# Redesigning an antibody against a helix-turn-helix protein

We start with an antibody Fv that sat mostly across the loops of its target, a helix-turn-helix DNA-binding domain protein from an unclassified Caudoviricetes virus.

The target: MTMKSEIIDAIKRSGGAPMTSDEIIEQVHQQSGISWKRSSIRKALGTLVTNGQVVNLCRDPETGVHVTSPCTYGAAS

The starting antibody, with each chain numbered sequentially: VH: EVQLVESGGGLVQPGGSLRLSCAASGFTFDNYLSHWVRKAPGKGLEWVARIHTGNGATRYADSVKGRFTISADTSKNTAYLQMNSLRAEDTAVYYCSRDIEDSPYTIAYWGQGTLVTVSS VL: DIQMTQSPSSLSASVGDRVTITCRASQDGVILVAWYQEKPGKAPKLLIYSNIKLQSGVPSRFSGSRSGTDFTLTISSLQPEDFATYYCQQGFITPYTFGQGTKVEIK

Computed backbone of the complex, before any changes:
């Protein structure tokens, strides 16, 4: 299991409900049993957003305007 | 308690205009999404428009673009829908609504609706 | 535009039945789905938001789930007050779109 696959599984395990990065980190640690650094998980999450596998919901997808805080993330598929 | 009250509905001829109001109470009006949703007789729900009350950003359904304008006056806790060039197919009950704090883009709280009838 | 195809369009059920209603999104990118109950003469009422979250005051017999582009509302044990029309709605990419509705009728 890669760190990126654990992040996607964590988000999907919630039934697709959006999660904060802190919630994702906690769920990844719990489900994998691996204590990856929080900064490494955030970096991997950022890569997943850049490549379109995860969506950052604090920005309007059509304008880019920041609409909520804190940012939450959802699985694209 | 969150309350939304629509007003301004009525009978209007095709090509006419009408302005709907949505008076809000029980929450701070700024920094959320306010929506209009309509239900035509014998049909399902159709989202019409939204406004972000903090920055004024708007979006519209294609069926109303260029004819309807959504706006908000946060000092009055009121949202508006200006409807121009009305058509028979715009006949519906119009609901105003707002999002829920922990999930943006969710249409959570609804008024009881105001009827707009477009008929000769 | 994203279409939300809701199935079935209607169903007949008895009190105590397990009822499942499905919405399918026409494409990827649908992240947030809400479910509404509508009764004649009343405004729609939010039941489930963010795919799985139960709105305050809504009984725990209502639940939601997501699998890819398929979104599901389940009523675990149908009650007399649950006979209504149910709508799903996608709410991230405009235009926001509703399913066509599912009418749940008493058998």
């Amino acid at each position: 299991m890669t760190m990126k696959s654990e992040i996607i599984d964590a988000i999907k395990r919630s039934g697709g409900a959006p999660m904060t990065s802190d919630e994702i980190i906690e769920q990844v640690h719990q489900q994998s049993g691996i204590s990856w650094k929080r900064s490494s998980i955030r970096k991997a999450l950022g890569t997943l957003v850049t490549n379109g596998q995860v969506v950052n919901l604090c920005r309007d997808p059509e304008t880019g305007v920041h609409v909520t805080s804190p940012c939450t993330y959802g699985a694209a598929s | 308690e969150v309350q939304l009250v629509e007003s301004g509905g009525g009978l209007v001829q095709p090509g006419g205009s009408l302005r709907l109001s949505c008076a809000a109470s029980g929450f701070t009006f700024d920094n959320y999404l306010s929506h209009w949703v309509r239900k035509a007789p014998g049909k399902g729900l159709e989202w019409v428009a939204r406004i972000h009350t903090g920055n004024g950003a708007t979006r519209y359904a294609d069926s109303v673009k260029g004819r309807f304008t959504i706006s908000a006056d946060t000092s009055k806790n009121t949202a508006y829908l200006q409807m121009n060039s009305l058509r028979a197919e715009d006949t519906a009950v119009y609901y105003c609504s707002r999002d829920i704090e922990d999930s943006p883009y969710t249409i959570a709280y609804w008024g009881q609706g105001t009827l707009v009838t477009v008929s000769s | 535009d994203i279409q939300m195809t809701q199935s079935p369009s209607s169903l007949s059920a008895s009190v105590g039945d397990r009822v499942t209603i499905t919405c399918r999104a026409s494409q990827d990118g649908v992240i947030l789905v809400a479910w509404y109950q509508e009764k004649p003469g009343k405004a729609p009422k939010l039941l489930i938001y963010s795919n799985i979250k139960l709105q305050s005051g809504v009984p725990s017999r209502f639940s939601g789930s997501r699998s890819g582009t398929d979104f599901t509302l389940t009523i675990s044990s149908l009650q007399p007050e649950d006979f209504a029309t149910y709508y799903c709605q996608q709410g991230f990419i405009t235009p926001y779109t509703f399913g066509q509705g599912t009418k749940v009728e008493i058998k």

Every structure and effect on binding here was computed, not measured.

Heavy R50 and R59 formed salt bridges with target D60 and E62, while the heavy CDR-H3 loop rested on target V67 and T68. Light I31, L32 and F92 covered a hydrophobic patch formed by target P18, V55, L57 and P61.

## Round 1

The binder bearing light D28->N was predicted to engage the target about as tightly as the starting design, which remained the running best. Both side chains only grazed target A76 and S77, so the charge probably mattered little.

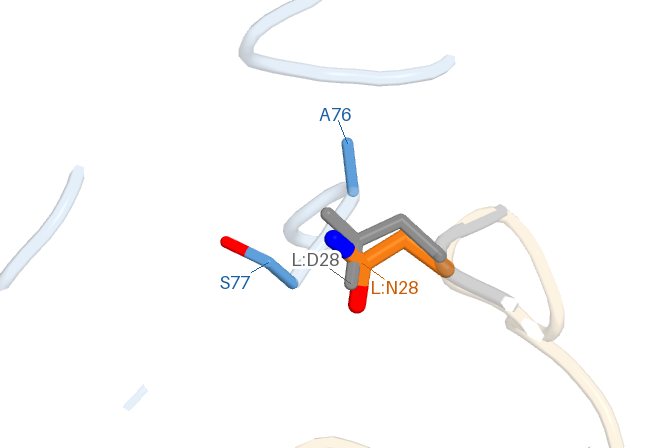
Light D28->N near target A76 and S77, with the old side chain gray, the new orange and the target blue. Throughout, dashed lines are the polar contacts of just the one model drawn; only those that persist from model to model count as bonds in the text.

## Round 2

The predicted affinity conferred by heavy R50->T with light D28->A and F92->G trailed the running best's by far. No reliable pose emerged. Losing both the salt bridge to target D60 and the ring covering target V55, L57 and P61 was a plausible cause.

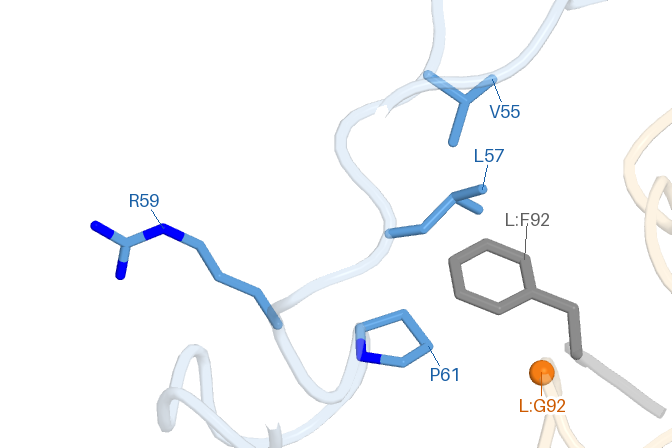
Light F92->G with target V55, L57, R59 and P61.

## Round 3

Next came heavy R50->F with light D28->L and F92->H, and modelled binding was weaker. Leucine reached target S77, but phenylalanine could not pair with target D60, and the more polar histidine only skimmed the hydrophobic patch. Heavy H52 and Y105 also let go of target V67.

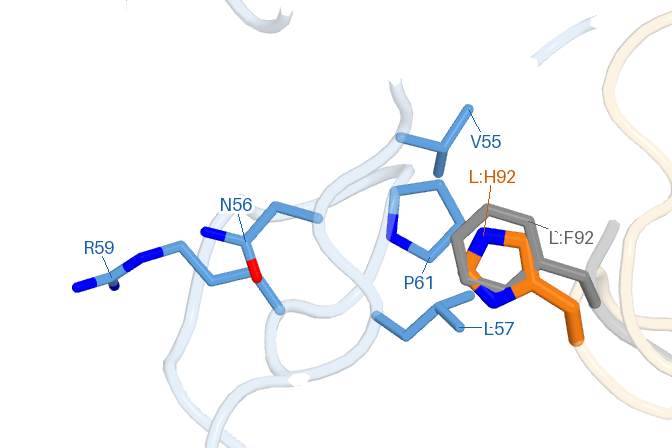
Light F92->H with target V55, N56, L57, R59 and P61.

## Round 4

With heavy R59->K, the binder was expected to hold about as tightly as the running best, which stayed in place. Lysine kept the packing and salt bridge with target E62, suggesting that either positive side chain would serve.

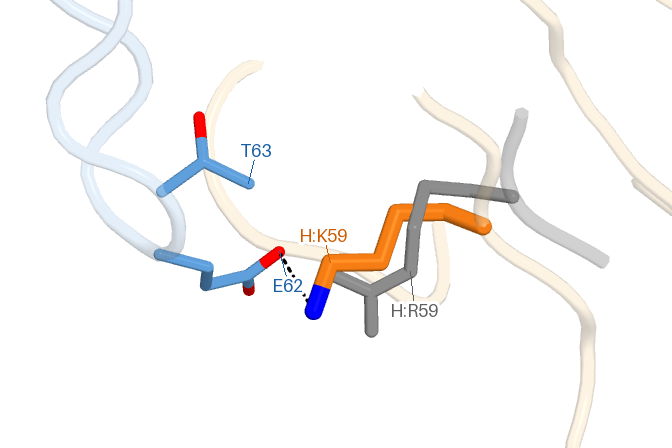
Heavy R59->K beside target E62 and T63.

## Round 5

The computed affinity with light K53->R roughly equalled the running best's, and the swap was left behind. Lysine had brushed target A17; arginine also brushed target P18, but found no charged partner.

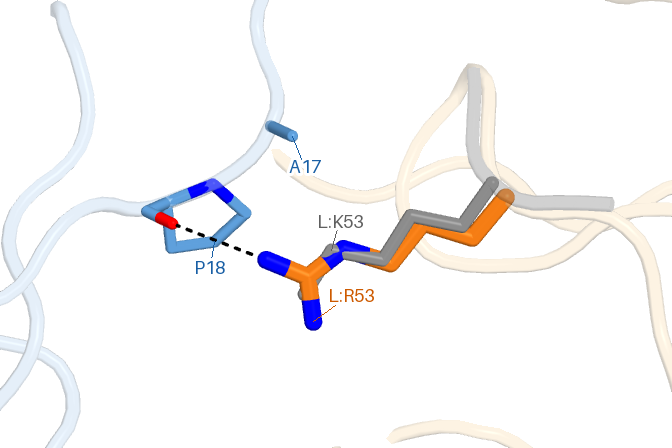
Light K53->R beside target A17 and P18.

## Round 6

For light S50->T, I52->P and F92->V, predicted binding was far weaker, and the complex could not be placed with confidence. Proline may have distorted CDR-L2 where isoleucine had lain against target G15 and A17, while valine offered less surface than the ring it replaced.

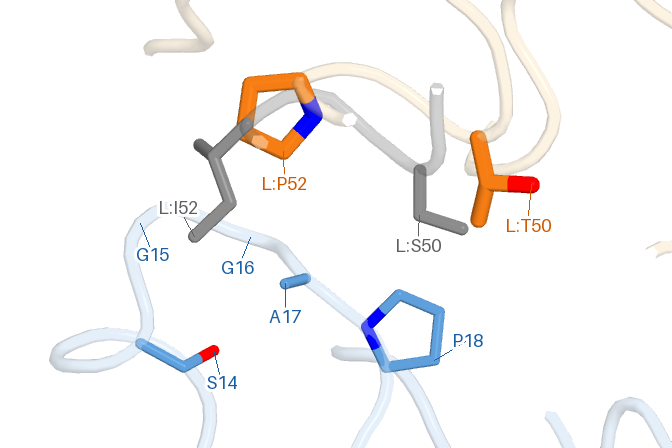
Light I52->P and S50->T along target S14 to P18.

## Round 7

The binder bearing heavy P104->T with light N51->D and F92->L was predicted to hold far less tightly. Its pose was uncertain too. The original residues had touched target T68, the target G16 backbone and the hydrophobic patch, respectively, and no single swap could be blamed.

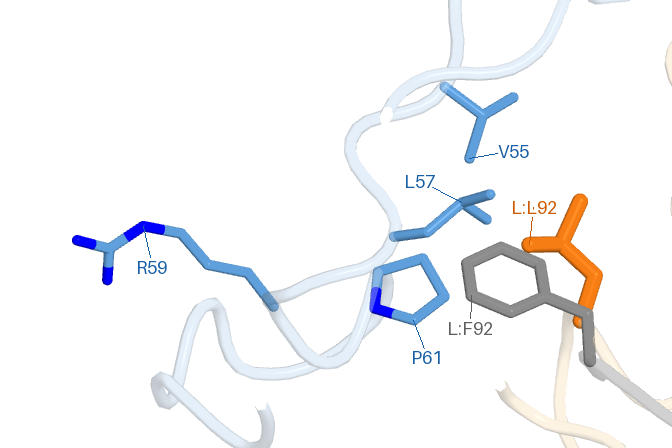
Light F92->L with target V55, L57, R59 and P61.

## Round 8

Heavy R50->Y gave a modelled affinity about equal to the running best's and was not kept. A hydrogen bond to target D60 replaced the salt bridge, though heavy H52 lost target V67. A neutral hydrogen-bond donor apparently sufficed here.

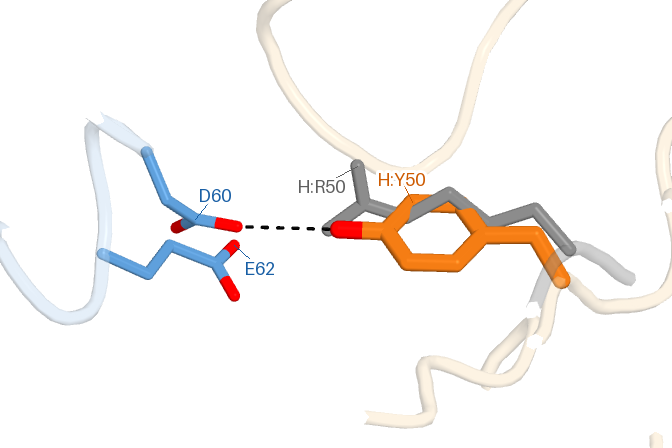
Heavy R50->Y near target D60 and E62.

## Round 9

For heavy N55->D with light S50->D and I93->M, computed binding was on par with the running best, which stood. Glancing contacts became packing: heavy D55 on target V65, light D50 on target P18, and light M93 on target P61 and E62. The contacts did not explain why this brought no gain.

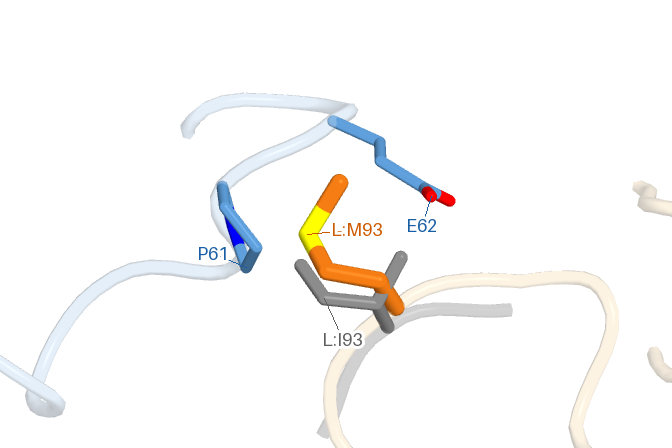
Light I93->M beside target P61 and E62.

## Round 10

The binder carrying light D28->G, I31->P and L32->H was expected to engage less tightly. Proline kept isoleucine's contacts with target V55, L57 and G74, but histidine held only target L57 and lost target P18. Poorer hydrophobic cover, or altered CDR-L1 flexibility, may have been responsible.

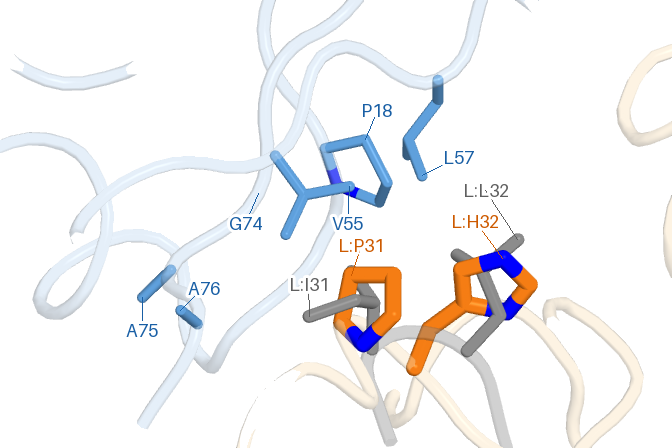
Light I31->P and L32->H near target P18, V55, L57 and G74 to A76.

## Round 11

The predicted affinity conferred by light V30->L exceeded the running best's, and this design took over. Valine had made no lasting contact. Leucine packed against target V55 and G74 and took over light G29's backbone hydrogen bond to target A76.

The pose shifted as well. Light I31 left target V55 and L57, while heavy R50 gained a salt bridge to target E62, and heavy H52 and A57 settled on target V65 and T63. The longer side chain seemingly reseated the whole antibody.

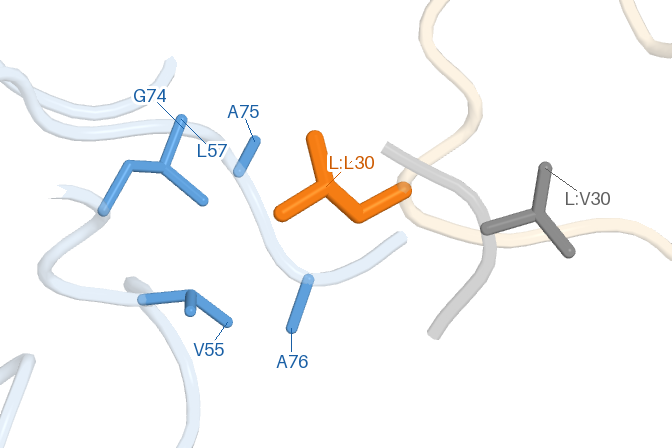
Light V30->L with target V55, L57 and G74 to A76.

## Round 12

For heavy A57->D and S103->P with light I93->L, modelled binding was stronger, and all three were carried forward. Aspartate stayed against target T63, proline newly grazed target V67 and S69, and leucine added target P61 to its contact with target E62.

Heavy D102 gained a hydrogen bond to target T68, perhaps because the neighboring proline stiffened CDR-H3. The credit, however, belonged to the set.

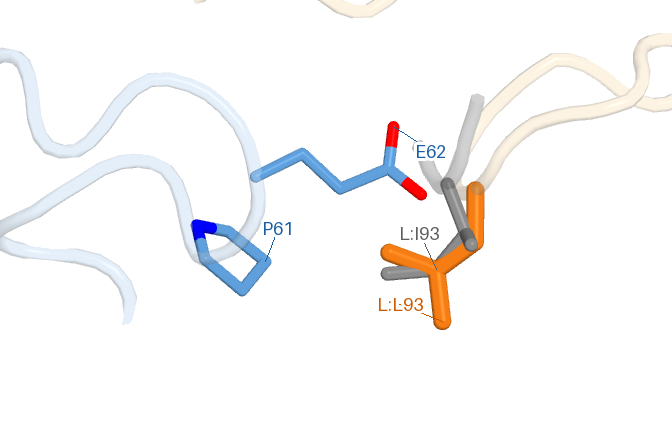
Light I93->L beside target P61 and E62.

## Round 13

The binder bearing heavy Y105->F with light K53->R and F92->Y was predicted to engage less tightly than the running best. Locally things looked fine: phenylalanine packed on target P61 and V67, arginine bonded to the target P18 backbone, and tyrosine kept target L57 and P61.

Elsewhere, heavy R50, N55 and D102 lost polar links to target E62, T63 and T68, respectively, which probably outweighed the new contacts.

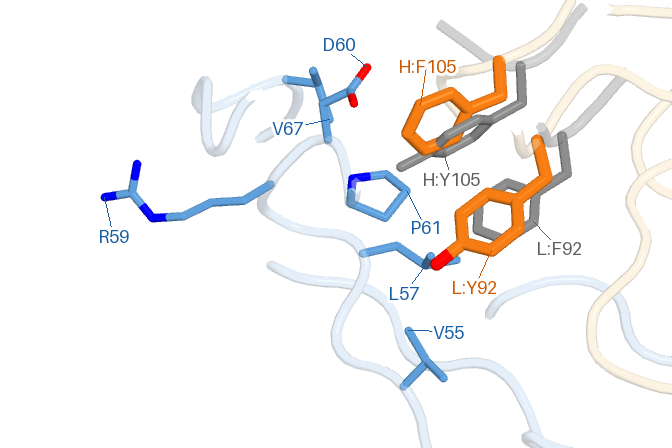
Heavy Y105->F and light F92->Y near target V55, L57, R59 to P61 and V67.

## Round 14

The computed affinity with heavy P104->K, heavy T106->G and light K53->R exceeded the running best's, so all three were kept. Neither new heavy residue held a steady contact, though they may have reshaped CDR-H3.

Where light K53 had only brushed the target, arginine now bonded to the target P18 backbone and formed a salt bridge with target E23. That bridge was absent in rounds 5 and 13, so arginine's value likely depended on its surroundings.

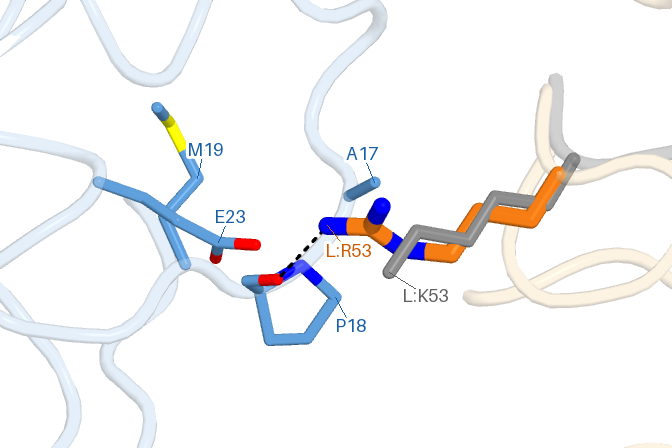
Light K53->R with target A17, P18, M19 and E23.

## Round 15

For heavy Y105->L with light L30->F and R53->Y, predicted binding was weaker. Phenylalanine traded target V55 for target P18 and L57. Tyrosine lay against target A17, giving up arginine's backbone bond and salt bridge. Leucine lost the faint contacts with target D60 and P61, and heavy D102 released target V67 and T68. Again, packing seemed a poor exchange for polar links.

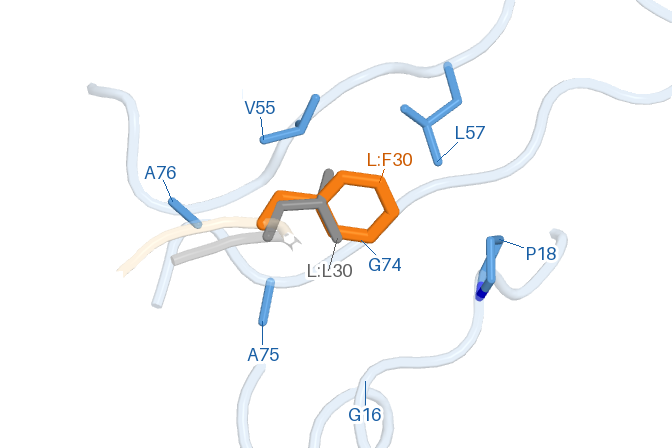
Light L30->F near target G16, P18, V55, L57 and G74 to A76.

## Round 16

The binder bearing heavy D57->A, heavy D102->R and light L30->V was expected to hold far less tightly. Heavy D102 had hydrogen-bonded to the backbones and side chains of target T68 and S69. Arginine, long and unable to accept such bonds with its side chain, kept only the packing on target V67.

That was plausibly the main cost, although alanine also loosened on target T63 and valine no longer reached target G74.

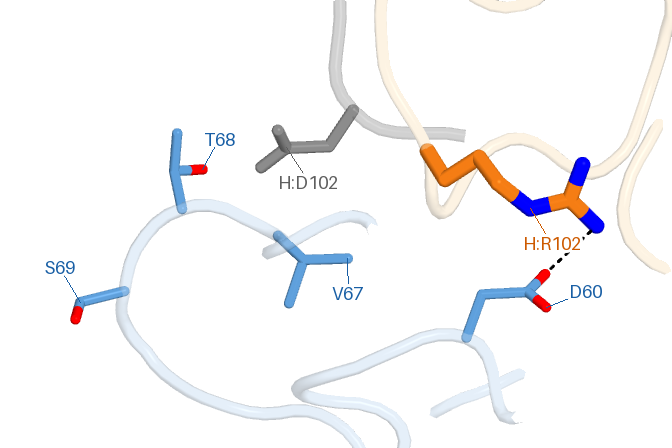
Heavy D102->R near target D60, V67, T68 and S69.

## What the target wants

The overall best came from round 14: VH: EVQLVESGGGLVQPGGSLRLSCAASGFTFDNYLSHWVRKAPGKGLEWVARIHTGNGDTRYADSVKGRFTISADTSKNTAYLQMNSLRAEDTAVYYCSRDIEDPKYGIAYWGQGTLVTVSS VL: DIQMTQSPSSLSASVGDRVTITCRASQDGLILVAWYQEKPGKAPKLLIYSNIRLQSGVPSRFSGSRSGTDFTLTISSLQPEDFATYYCQQGFLTPYTFGQGTKVEIK

It carried heavy A57->D, S103->P, P104->K and T106->G, with light V30->L, K53->R and I93->L. Its interface was modelled with confidence, and its predicted binding was far stronger than at the start.

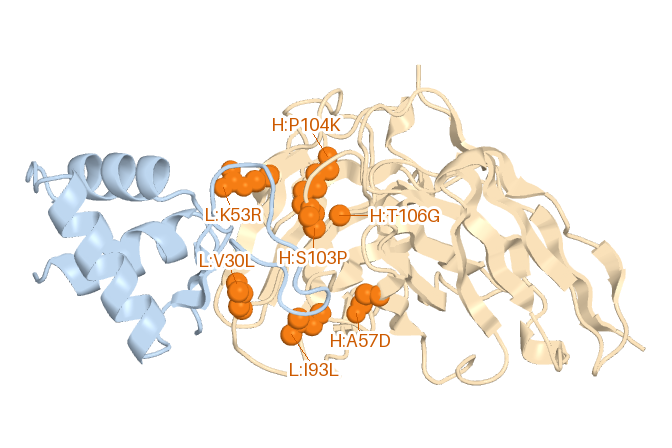
The final complex, with the target pale blue, the binder pale orange and the changed side chains as orange spheres.

The predictions favored hydrophobic side chains over the target's patch: leucine at light 30 for target V55 and G74, the one gain isolated to a single swap, supported by light L32, F92 and L93 on target P18, L57 and P61.

Around the patch, they favored well-matched polar partners. Positive side chains at heavy 50 and 59, together with light T94, held target E62. A short acid at heavy 102 suited target T68 and S69, and arginine at light 53 reached target E23.

They argued against trading those polar links for extra packing, putting proline at light 31 or 52, or replacing light F92. Each of those warnings, though, rested on designs with several swaps at once.